# Antibody Fv design against a bacterial DUF6953 family protein

Target, a DUF6953 family protein from bacteria: MTTAAVAEWMLAQVRERGMLEQEVAVYAIFRQFGAEFTYTNENGSPAIARPVLNAFKRLSGDEVVWSRADRSWRLREHYDRVGRQQE

Starting Fv, numbered sequentially along each chain: VH: EVQLVESGGGLVKPGGSLRLSCAASGFTVSEYEMHWVRQAPGKGLEWVSSIAQGGIFIYYADSVKGRFTISRDNSGNSLFLQMNSLRVEDTAVYYCARETARRTETGYDNYIDNWGQGTLVTVSS VL: QSVLTQTPSASGTPGQRVTISCSGSRSIIGNNPVYWFQQFPGAAPQLLIYRNDIRFSGVPARFSGSKSDTSASLAISGLRSEDEAHYYCAALDLSRHRYVFGGGTKVTVL

A model of the two together, with the target as the first chain:
């Protein structure tokens, strides 16, 4: 079980479903890959481990964007601005 | 031997409260994801709530959210369901269930492998 | 009410094969492991099948599971009188963080 395997799973979810909510992803990662790929952040909320997020960013490249408003990853659209972060 | 024993069911009027308990033996409750699942008389199974190992992930069915609270007591090795603002449609046998995470080559398989015998909650005027 | 739909009943004579179906969306059945539970009258449910087609410990080989993108099936080959029970499919609905159960199928042995 590796950060690369978790990142590949995340990318597959975005491709299959069109989007992946962070709250859905963190619980699914915890269940399917184990607690080592998650942590409790400063606010007491569960979060995805940084090595996983870094691997996911490298793997998904320009195909995937982060929607701040929806707190989710989705496929890039032609109207998106340059970069990963979107409104 | 793994065992789960529910208690605390009974007759209560609409708007009332009950607290269900599930005593576990043969395993440590905090190491497993635990569930409440209910079954209305003559009806099918309905998932109610879960608490994951470590206690961070807690979820509820929409029909009970805001009214029911799942919790556990690690010293007493027990799971609880606090049920407030009870409604007639909450009438059911309530089961406590354990979910095991079995290690695989690529991660974990998760499955509910043990159930208690249930406790009946009747909500009636 | 159910995201997973099962026919309410099925029947067969001893020795026959009975198949129980469970229908749902690709996002539920296609994308998630499916489970099967057996429930005898007056008893708690018991796990039969997890991860679509893997028999739980102690479950006889005559029980088998399979699925496609929108449907799952439980087959009982060599039907026996002791198989008379209710059978439920289940899956985890990731978007709602909850298990969903089918409505159940009563198997009658004639």
């Amino acid at each position: 079980m590796t950060t690369a395997a978790v990142a590949e799973w995340m990318l597959a979810q975005v491709r299959e479903r069109g989007m992946l909510e962070q709250e859905v992803a963190v619980y699914a990662i915890f269940r399917q890959f184990g607690a080592e790929f998650t942590y409790t952040n400063e606010n007491g909320s569960p979060a995805i481990a940084r090595p996983v997020l870094n691997a996911f960013k490298r793997l998904s490249g320009d195909e995937v964007v982060w929607s701040r408003a929806d707190r989710s990853w989705r496929l890039r659209e032609h109207y998106d601005r340059v970069g990963r972060q979107q409104e | 031997e793994v065992q789960l024993v529910e208690s605390g069911g009974g007759l209560v009027k609409p708007g009332g409260s009950l607290r269900l308990s599930c005593a576990a033996s043969g395993f440590t409750v905090s190491e497993y994801e635990m569930h409440w699942v209910r079954q209305a008389p003559g009806k099918g199974l309905e998932w109610v709530s879960s608490i994951a190992q470590g206690g961070i992930f807690i979820y509820y069915a929409d029909s009970v959210k805001g009214r029911f609270t799942i919790s556990r007591d690690n010293s007493g090795n027990s799971l609880f369901l606090q049920m407030n603002s009870l409604r007639v449609e909450d009438t059911a046998v309530y089961y406590c269930a354990r979910e095991t995470a079995r290690r695989t080559e690529t991660g974990y398989d998760n499955y509910i492998d043990n159930w208690g015998q249930g406790t009946l909650v009747t909500v009636s005027s | 009410q159910s995201v997973l739909t099962q026919t309410p009943s099925a029947s067969g004579t001893p020795g026959q094969r009975v198949t129980i179906s469970c229908s749902g969306s690709r996002s539920i059945i296609g994308n998630n492991p499916v489970y099967w539970f057996q429930q005898f009258p007056g008893a708690a449910p018991q796990l039969l099948i997890y991860r679509n087609d893997i028999r739980f410990s102690g479950v006889p080989a005559r029980f088998s599971g399979s699925k496609s993108d929108t449907s799952a099936s439980l087959a009982i080959s060599g039907l026996r009188s002791e198989d008379e029970a209710h059978y439920y499919c289940a899956a985890l609905d990731l978007s709602r963080h909850r298990y969903v159960f089918g409505g159940g199928t009563k198997v009658t042995v004639l």

All structures and outcomes described here are computed predictions, and none comes from an experiment.

## 1. Heavy Gly107→Gln, heavy Asn110→Thr, light Ser95→Gly

Heavy Asn110 rests against target Arg31 and hydrogen-bonds to its backbone. Heavy Gly107 only grazes target Met1 and Gln32, as light Ser95 does target Val24.

The mutant ranks far worse than the starting Fv, which remains the working design. It cannot be placed on the target with confidence. The shorter, branched threonine may fail to reach the Arg31 backbone, but the three changes are not tested separately.

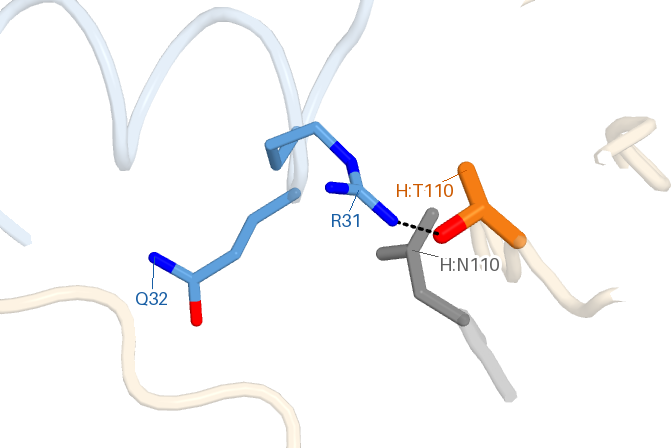
Heavy Asn110→Thr near target Arg31 and Gln32, with the old side chain in gray, the new one in orange and target residues in blue. The close-ups each come from a single predicted structure, whose polar contacts are dashed; the text goes by what most predictions agree on, which may be fewer bonds.

## 2. Heavy Ala52→Val, heavy Phe57→Glu, light Asn32→Ile

Heavy Phe57, in CDR-H2, lies against target Val26, Tyr27, Phe30 and Pro46. Heavy Ala52 brushes target Phe30, and light Asn32 brushes target Arg17.

Together the changes are predicted to be very harmful, and no reliable binding pose remains. Glu57 is the likeliest cause, since it puts a charge where a ring covered a largely nonpolar patch.

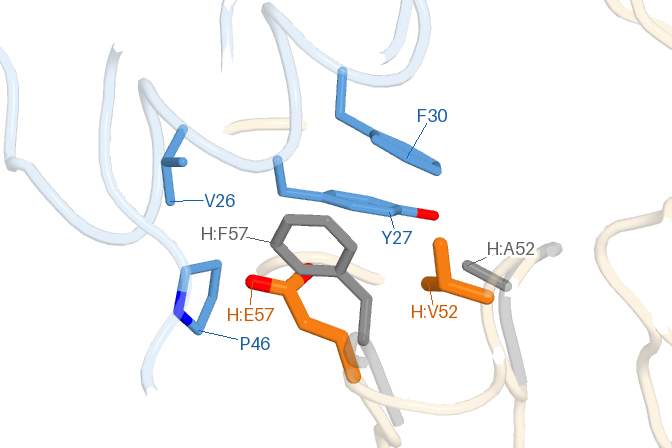
Heavy Phe57→Glu and Ala52→Val, overlaid on the working design's pose, with target Val26, Tyr27, Phe30 and Pro46.

## 3. Heavy Tyr59→Lys, heavy Gly107→Ala, light Asn32→Ile

Heavy Tyr59 leans on target Tyr27. The other contacts are marginal: heavy Gly107 with target Met1 and Gln32, and light Asn32 with target Arg17.

This combination is predicted to destabilize the complex severely, leaving the Fv's position uncertain. Trading a contact between two aromatic rings for a flexible, charged lysine is a plausible cost, though the other changes may contribute.

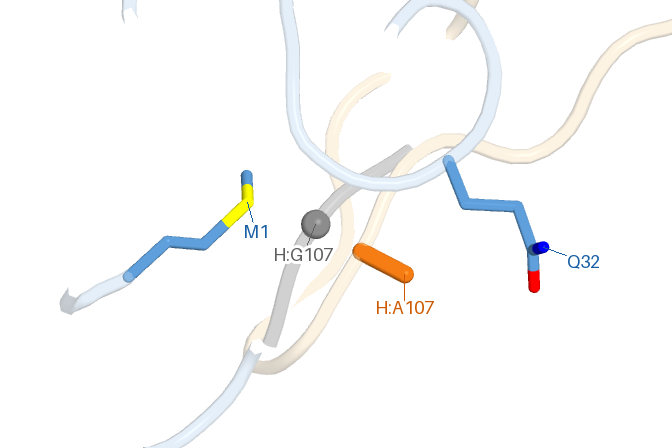
Heavy Gly107→Ala beside target Met1 and Gln32.

## 4. Heavy Glu33→Val

In CDR-H1, heavy Glu33 forms a hydrogen bond with target Tyr27 and a salt bridge with target Arg31.

The mutant ranks worse. Val33 only skims target Tyr27 and Phe30, while heavy Tyr108 adds packing against target Gln32. Valine gives up both polar interactions and seems too small to replace them with much nonpolar contact.

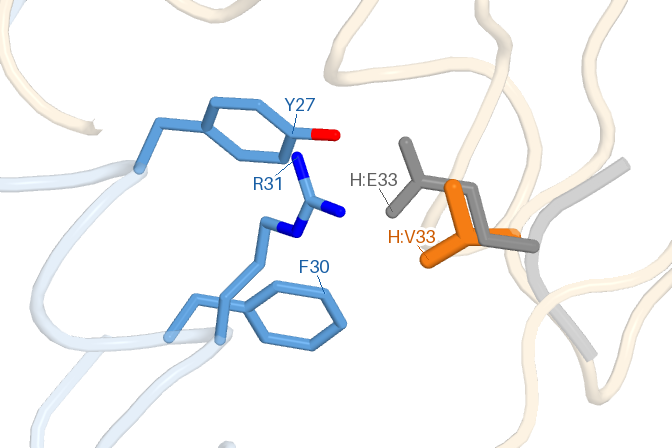
Heavy Glu33→Val with target Tyr27, Phe30 and Arg31.

## 5. Heavy Phe57→Leu, heavy Arg103→Tyr

Heavy Phe57 covers target Val26, Tyr27, Phe30 and Pro46, and heavy Arg103 in CDR-H3 lies along target Met1.

The pair ranks far worse and yields no dependable pose. Leucine is still hydrophobic, so the patch may need the broad, flat shape of phenylalanine. The loss of Arg103 could also be responsible.

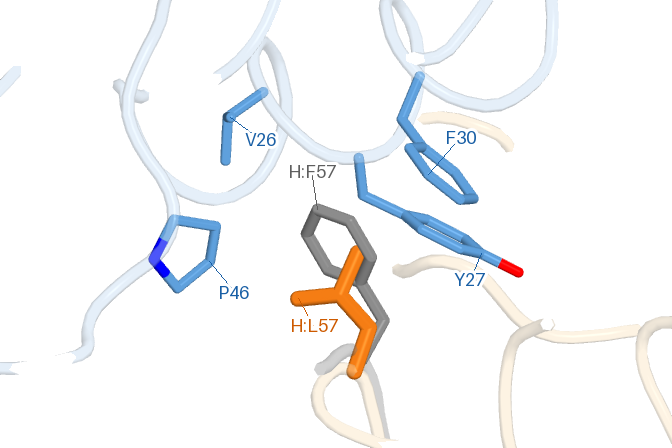
Heavy Phe57→Leu, overlaid on the working design's pose, with target Val26, Tyr27, Phe30 and Pro46.

## 6. Light Ser27→Pro

Light Ser27 sits in CDR-L1 and has no consistent contact with the target.

The change is predicted to be harmless but brings no gain, so serine stays. Pro27 just reaches target Arg17, and light His97 loses its packing against target Tyr27. The position is probably too peripheral to matter much.

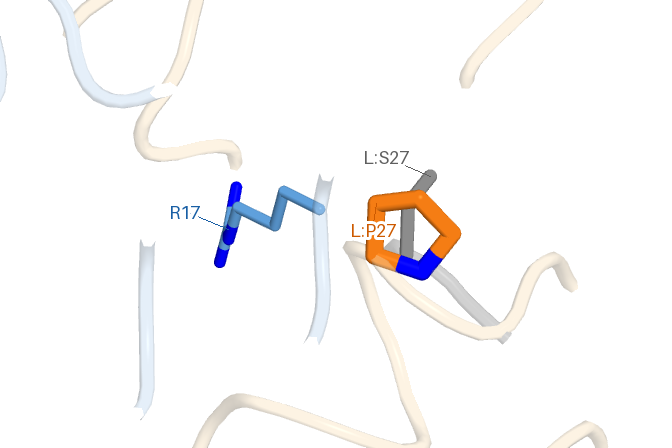
Light Ser27→Pro near target Arg17.

## 7. Heavy Ile56→Ala

Heavy Ile56, next to Phe57 in CDR-H2, presses against target Pro46.

This mutant ranks better and becomes the working design. Ala56 keeps only a faint contact with Pro46, so the contacts do not explain the gain. One possibility is that a smaller side chain lets the loop settle more easily.

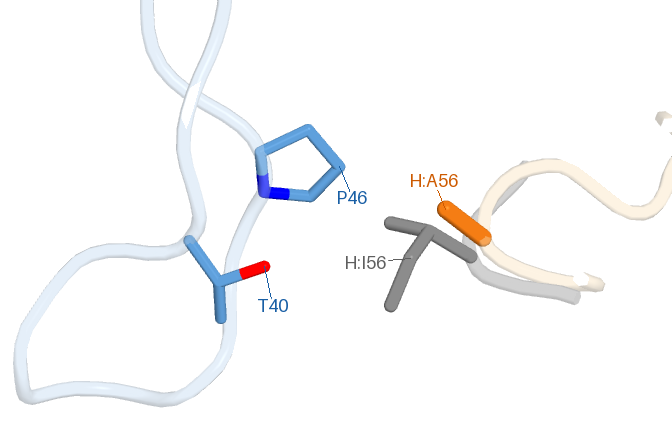
Heavy Ile56→Ala with target Thr40 and Pro46.

## 8. Heavy Glu33→Phe, light His97→Phe

Heavy Glu33 still makes its hydrogen bond to target Tyr27 and its salt bridge to target Arg31. Light His97, in CDR-L3, rests on target Val24.

The two changes are predicted to stabilize the complex, and both are carried forward. Heavy Phe33 lies against target Phe30 and Arg31, and light Phe97 spans target Glu23, Val24 and Tyr27. Light Leu94 also gains contact with target Arg31 and Gln32.

Broader packing along the target helix appears to outweigh the lost polar bonds. Unlike valine, phenylalanine at heavy position 33 is large enough to reach Arg31, but neither change can be credited alone.

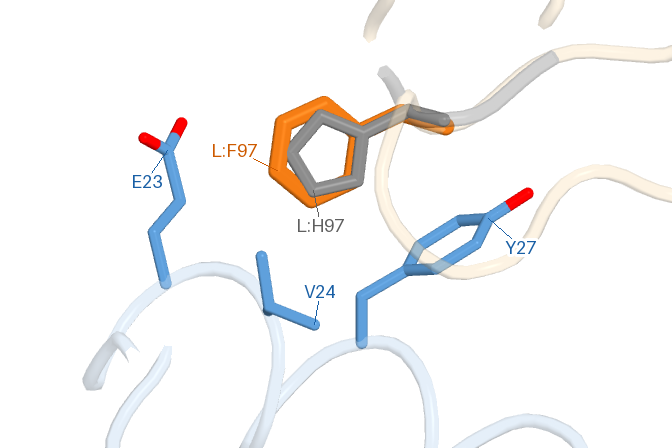
Light His97→Phe with target Glu23, Val24 and Tyr27.

## 9. Light Leu94→Thr, light Ser95→Ile, light Phe97→His

All three changes fall in CDR-L3. Light Leu94 nestles among target Tyr27, Ala28, Arg31 and Gln32, light Ser95 grazes target Arg17 and Val24, and light Phe97 covers target Glu23, Val24 and Tyr27.

The set is predicted to be very harmful. Thr94 retains only slight contact with Tyr27 and Val24, Ile95 meets Arg17, and His97 touches the same residues as Phe97 did. Heavy Phe33 also loses its packing against target Phe30. The loss of leucine's nonpolar bulk is the most apparent explanation, although it is not isolated.

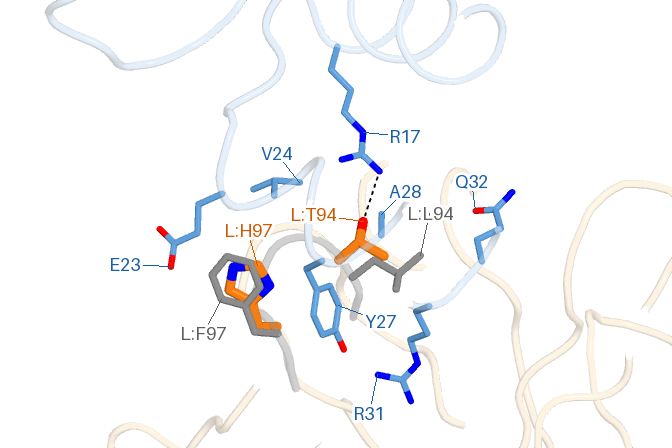
Light Leu94→Thr and Phe97→His with target Arg17, Glu23, Val24, Tyr27, Ala28, Arg31 and Gln32.

## 10. Light Leu92→Val

Light Leu92, also in CDR-L3, sits against target Arg31.

With valine here, the design ranks worse. Val92 touches target Tyr27 as well as Arg31, and heavy Arg103 picks up target Met1. However, heavy Phe33 loses its packing with Arg31, and light Leu94 with both Arg31 and target Gln32. The shorter, branched side chain probably disturbs how both chains fit around the arginine.

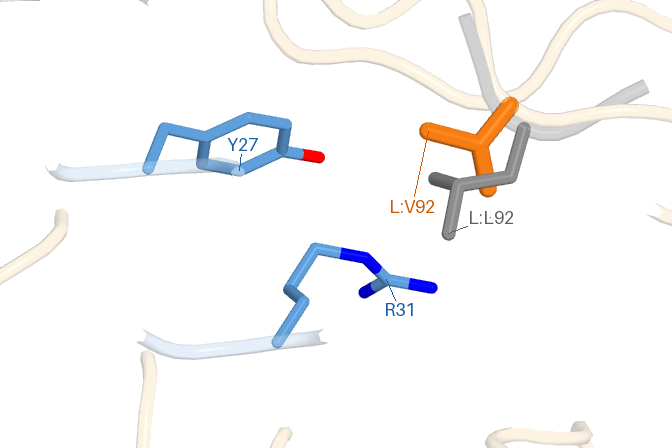
Light Leu92→Val with target Tyr27 and Arg31.

## 11. Heavy Gly107→Asp

Heavy Gly107, in CDR-H3, makes glancing contact with target Met1, Gln32 and Phe33.

Aspartate is predicted to destabilize the complex. It finds no lasting partner, and neighboring heavy Tyr108 loses its backbone hydrogen bond to target Gln32. Tyr108 gains packing with target Arg31 and Gln32, and heavy Arg103 hydrogen-bonds to the backbone of target Phe33. Aspartate seems to shift the loop, with the new contacts failing to make up for the broken bond.

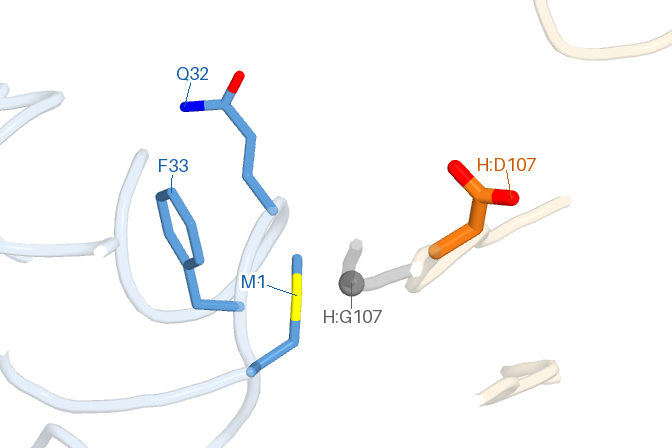
Heavy Gly107→Asp with target Met1, Gln32 and Phe33.

## 12. Heavy Phe33→Pro

The ring of heavy Phe33 contacts target Phe30 and Arg31.

This single change ranks far worse, and the Fv has no well-defined placement. Proline lacks the ring's reach and also restricts the backbone, so it may both remove packing and distort CDR-H1.

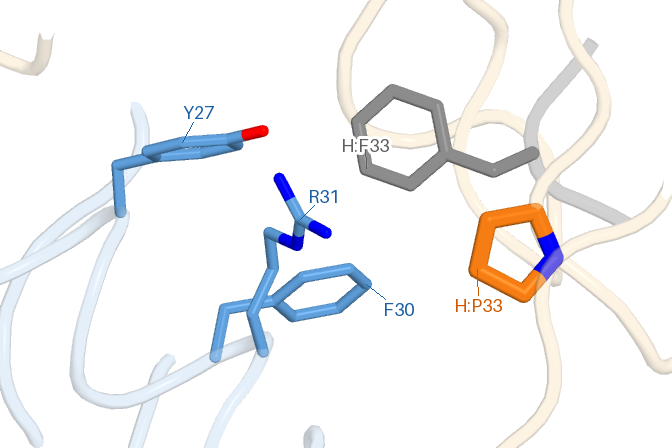
Heavy Phe33→Pro with target Tyr27, Phe30 and Arg31.

## 13. Heavy Ala56→Lys, heavy Phe57→His, light Tyr99→Leu

Heavy Ala56 skims target Thr40 and Pro46, and heavy Phe57 occupies the patch of target Val26, Tyr27, Phe30 and Pro46. Light Tyr99 just reaches target Arg31.

The mutant is predicted to destabilize the complex greatly, and no trustworthy pose emerges. Histidine is aromatic but smaller and more polar than phenylalanine, so it may suit the patch poorly. The long, charged Lys56 or the loss of Tyr99 could matter too.

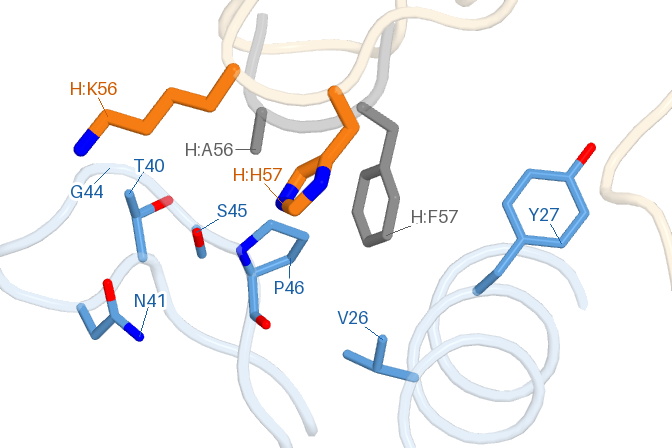
Heavy Phe57→His and Ala56→Lys, overlaid on the working design's pose, with target Val26, Tyr27, Thr40, Asn41, Gly44, Ser45 and Pro46.

## 14. Heavy Phe57→Met, heavy Tyr108→Gly

Heavy Phe57 sits on the same nonpolar patch. Heavy Tyr108 lies over target Phe33 and Gly34, and its backbone hydrogen-bonds to that of target Gln32.

These changes rank far worse than the working design. Met57 keeps target Val26, Phe30 and Pro46 but loses Tyr27. Gly108 preserves the backbone bond but none of the packing, and light Tyr99 gains a hydrogen bond to target Arg31. Removing two rings probably costs too much buried surface, and glycine may also loosen CDR-H3.

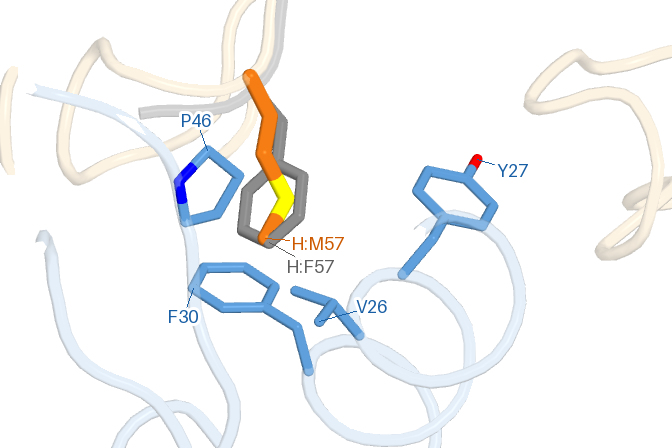
Heavy Phe57→Met with target Val26, Tyr27, Phe30 and Pro46.

## 15. Heavy Ala101→Ser, heavy Glu105→Arg, heavy Gly107→Gln

Within CDR-H3, heavy Ala101 has no regular target contact. Heavy Glu105 brushes target Met1, and heavy Gly107 brushes target Met1, Gln32 and Phe33.

The combination is predicted to be helpful, and all three changes enter the working design. Arg105 forms a backbone-to-backbone hydrogen bond with target Met1. Ser101 stays clear of the target, and Gln107 only grazes Met1 and Gln32. Heavy Arg103 and Tyr108 gain packing with Met1, and Tyr108 also with Gln32.

The new side chains touch little, so the benefit may come from a better-seated loop. Gln107 is tolerated here, which suggests that the result for mutant 1 depends on its other changes or its different background.

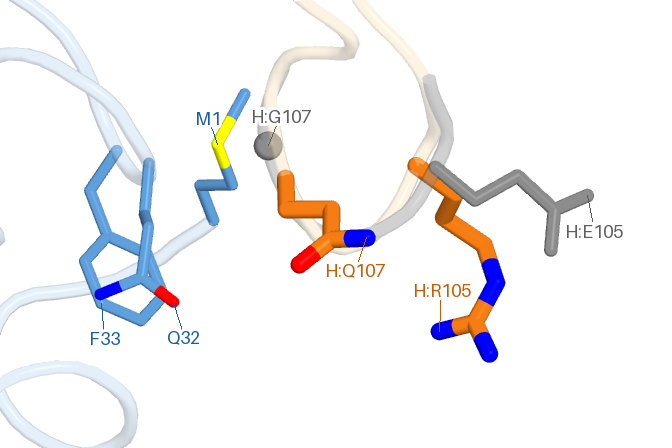
Heavy Gly107→Gln and Glu105→Arg with target Met1, Gln32 and Phe33.

## Final design

Best design overall: VH: EVQLVESGGGLVKPGGSLRLSCAASGFTVSEYFMHWVRQAPGKGLEWVSSIAQGGAFIYYADSVKGRFTISRDNSGNSLFLQMNSLRVEDTAVYYCARETSRRTRTQYDNYIDNWGQGTLVTVSS VL: QSVLTQTPSASGTPGQRVTISCSGSRSIIGNNPVYWFQQFPGAAPQLLIYRNDIRFSGVPARFSGSKSDTSASLAISGLRSEDEAHYYCAALDLSRFRYVFGGGTKVTVL

It combines the changes of mutants 7, 8 and 15: heavy Glu33→Phe, Ile56→Ala, Ala101→Ser, Glu105→Arg and Gly107→Gln, plus light His97→Phe. It ranks far better than the starting Fv, and its interface is predicted with confidence.

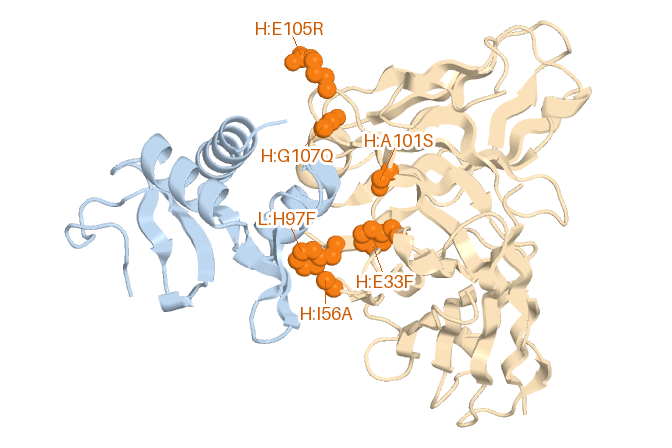
The final complex, with the target in pale blue, the Fv in pale orange and side chains that differ from the start as orange spheres.

## What the target wants from a binder

The predictions favor aromatic and nonpolar side chains along the target's helical face from Glu23 to Phe33. Heavy Phe57 covers target Val26, Tyr27, Phe30 and nearby Pro46, flanked by heavy Ala52, Gln53 and Tyr59, with alanine preferred to isoleucine at heavy position 56. Light Phe97 extends the cover to target Glu23 and Val24.

Around target Arg31, the favored arrangement combines packing from heavy Phe33, light Leu92 and light Leu94 with a salt bridge from heavy Glu99 and a hydrogen bond from heavy Asn110 to the arginine's backbone. In CDR-H3, it includes the ring of heavy Tyr108, backbone bonds from heavy Tyr108 and Arg105 to target Gln32 and Met1, and a salt bridge from heavy Arg103 to target Glu36.

The predictions disfavor valine or proline at heavy position 33, valine at light position 92 and aspartate at heavy position 107. Every mutant that replaces heavy Phe57, Tyr59, Arg103, Tyr108 or Asn110, or light Leu94, ranks far worse. These residues are best kept, although each is only ever changed alongside others.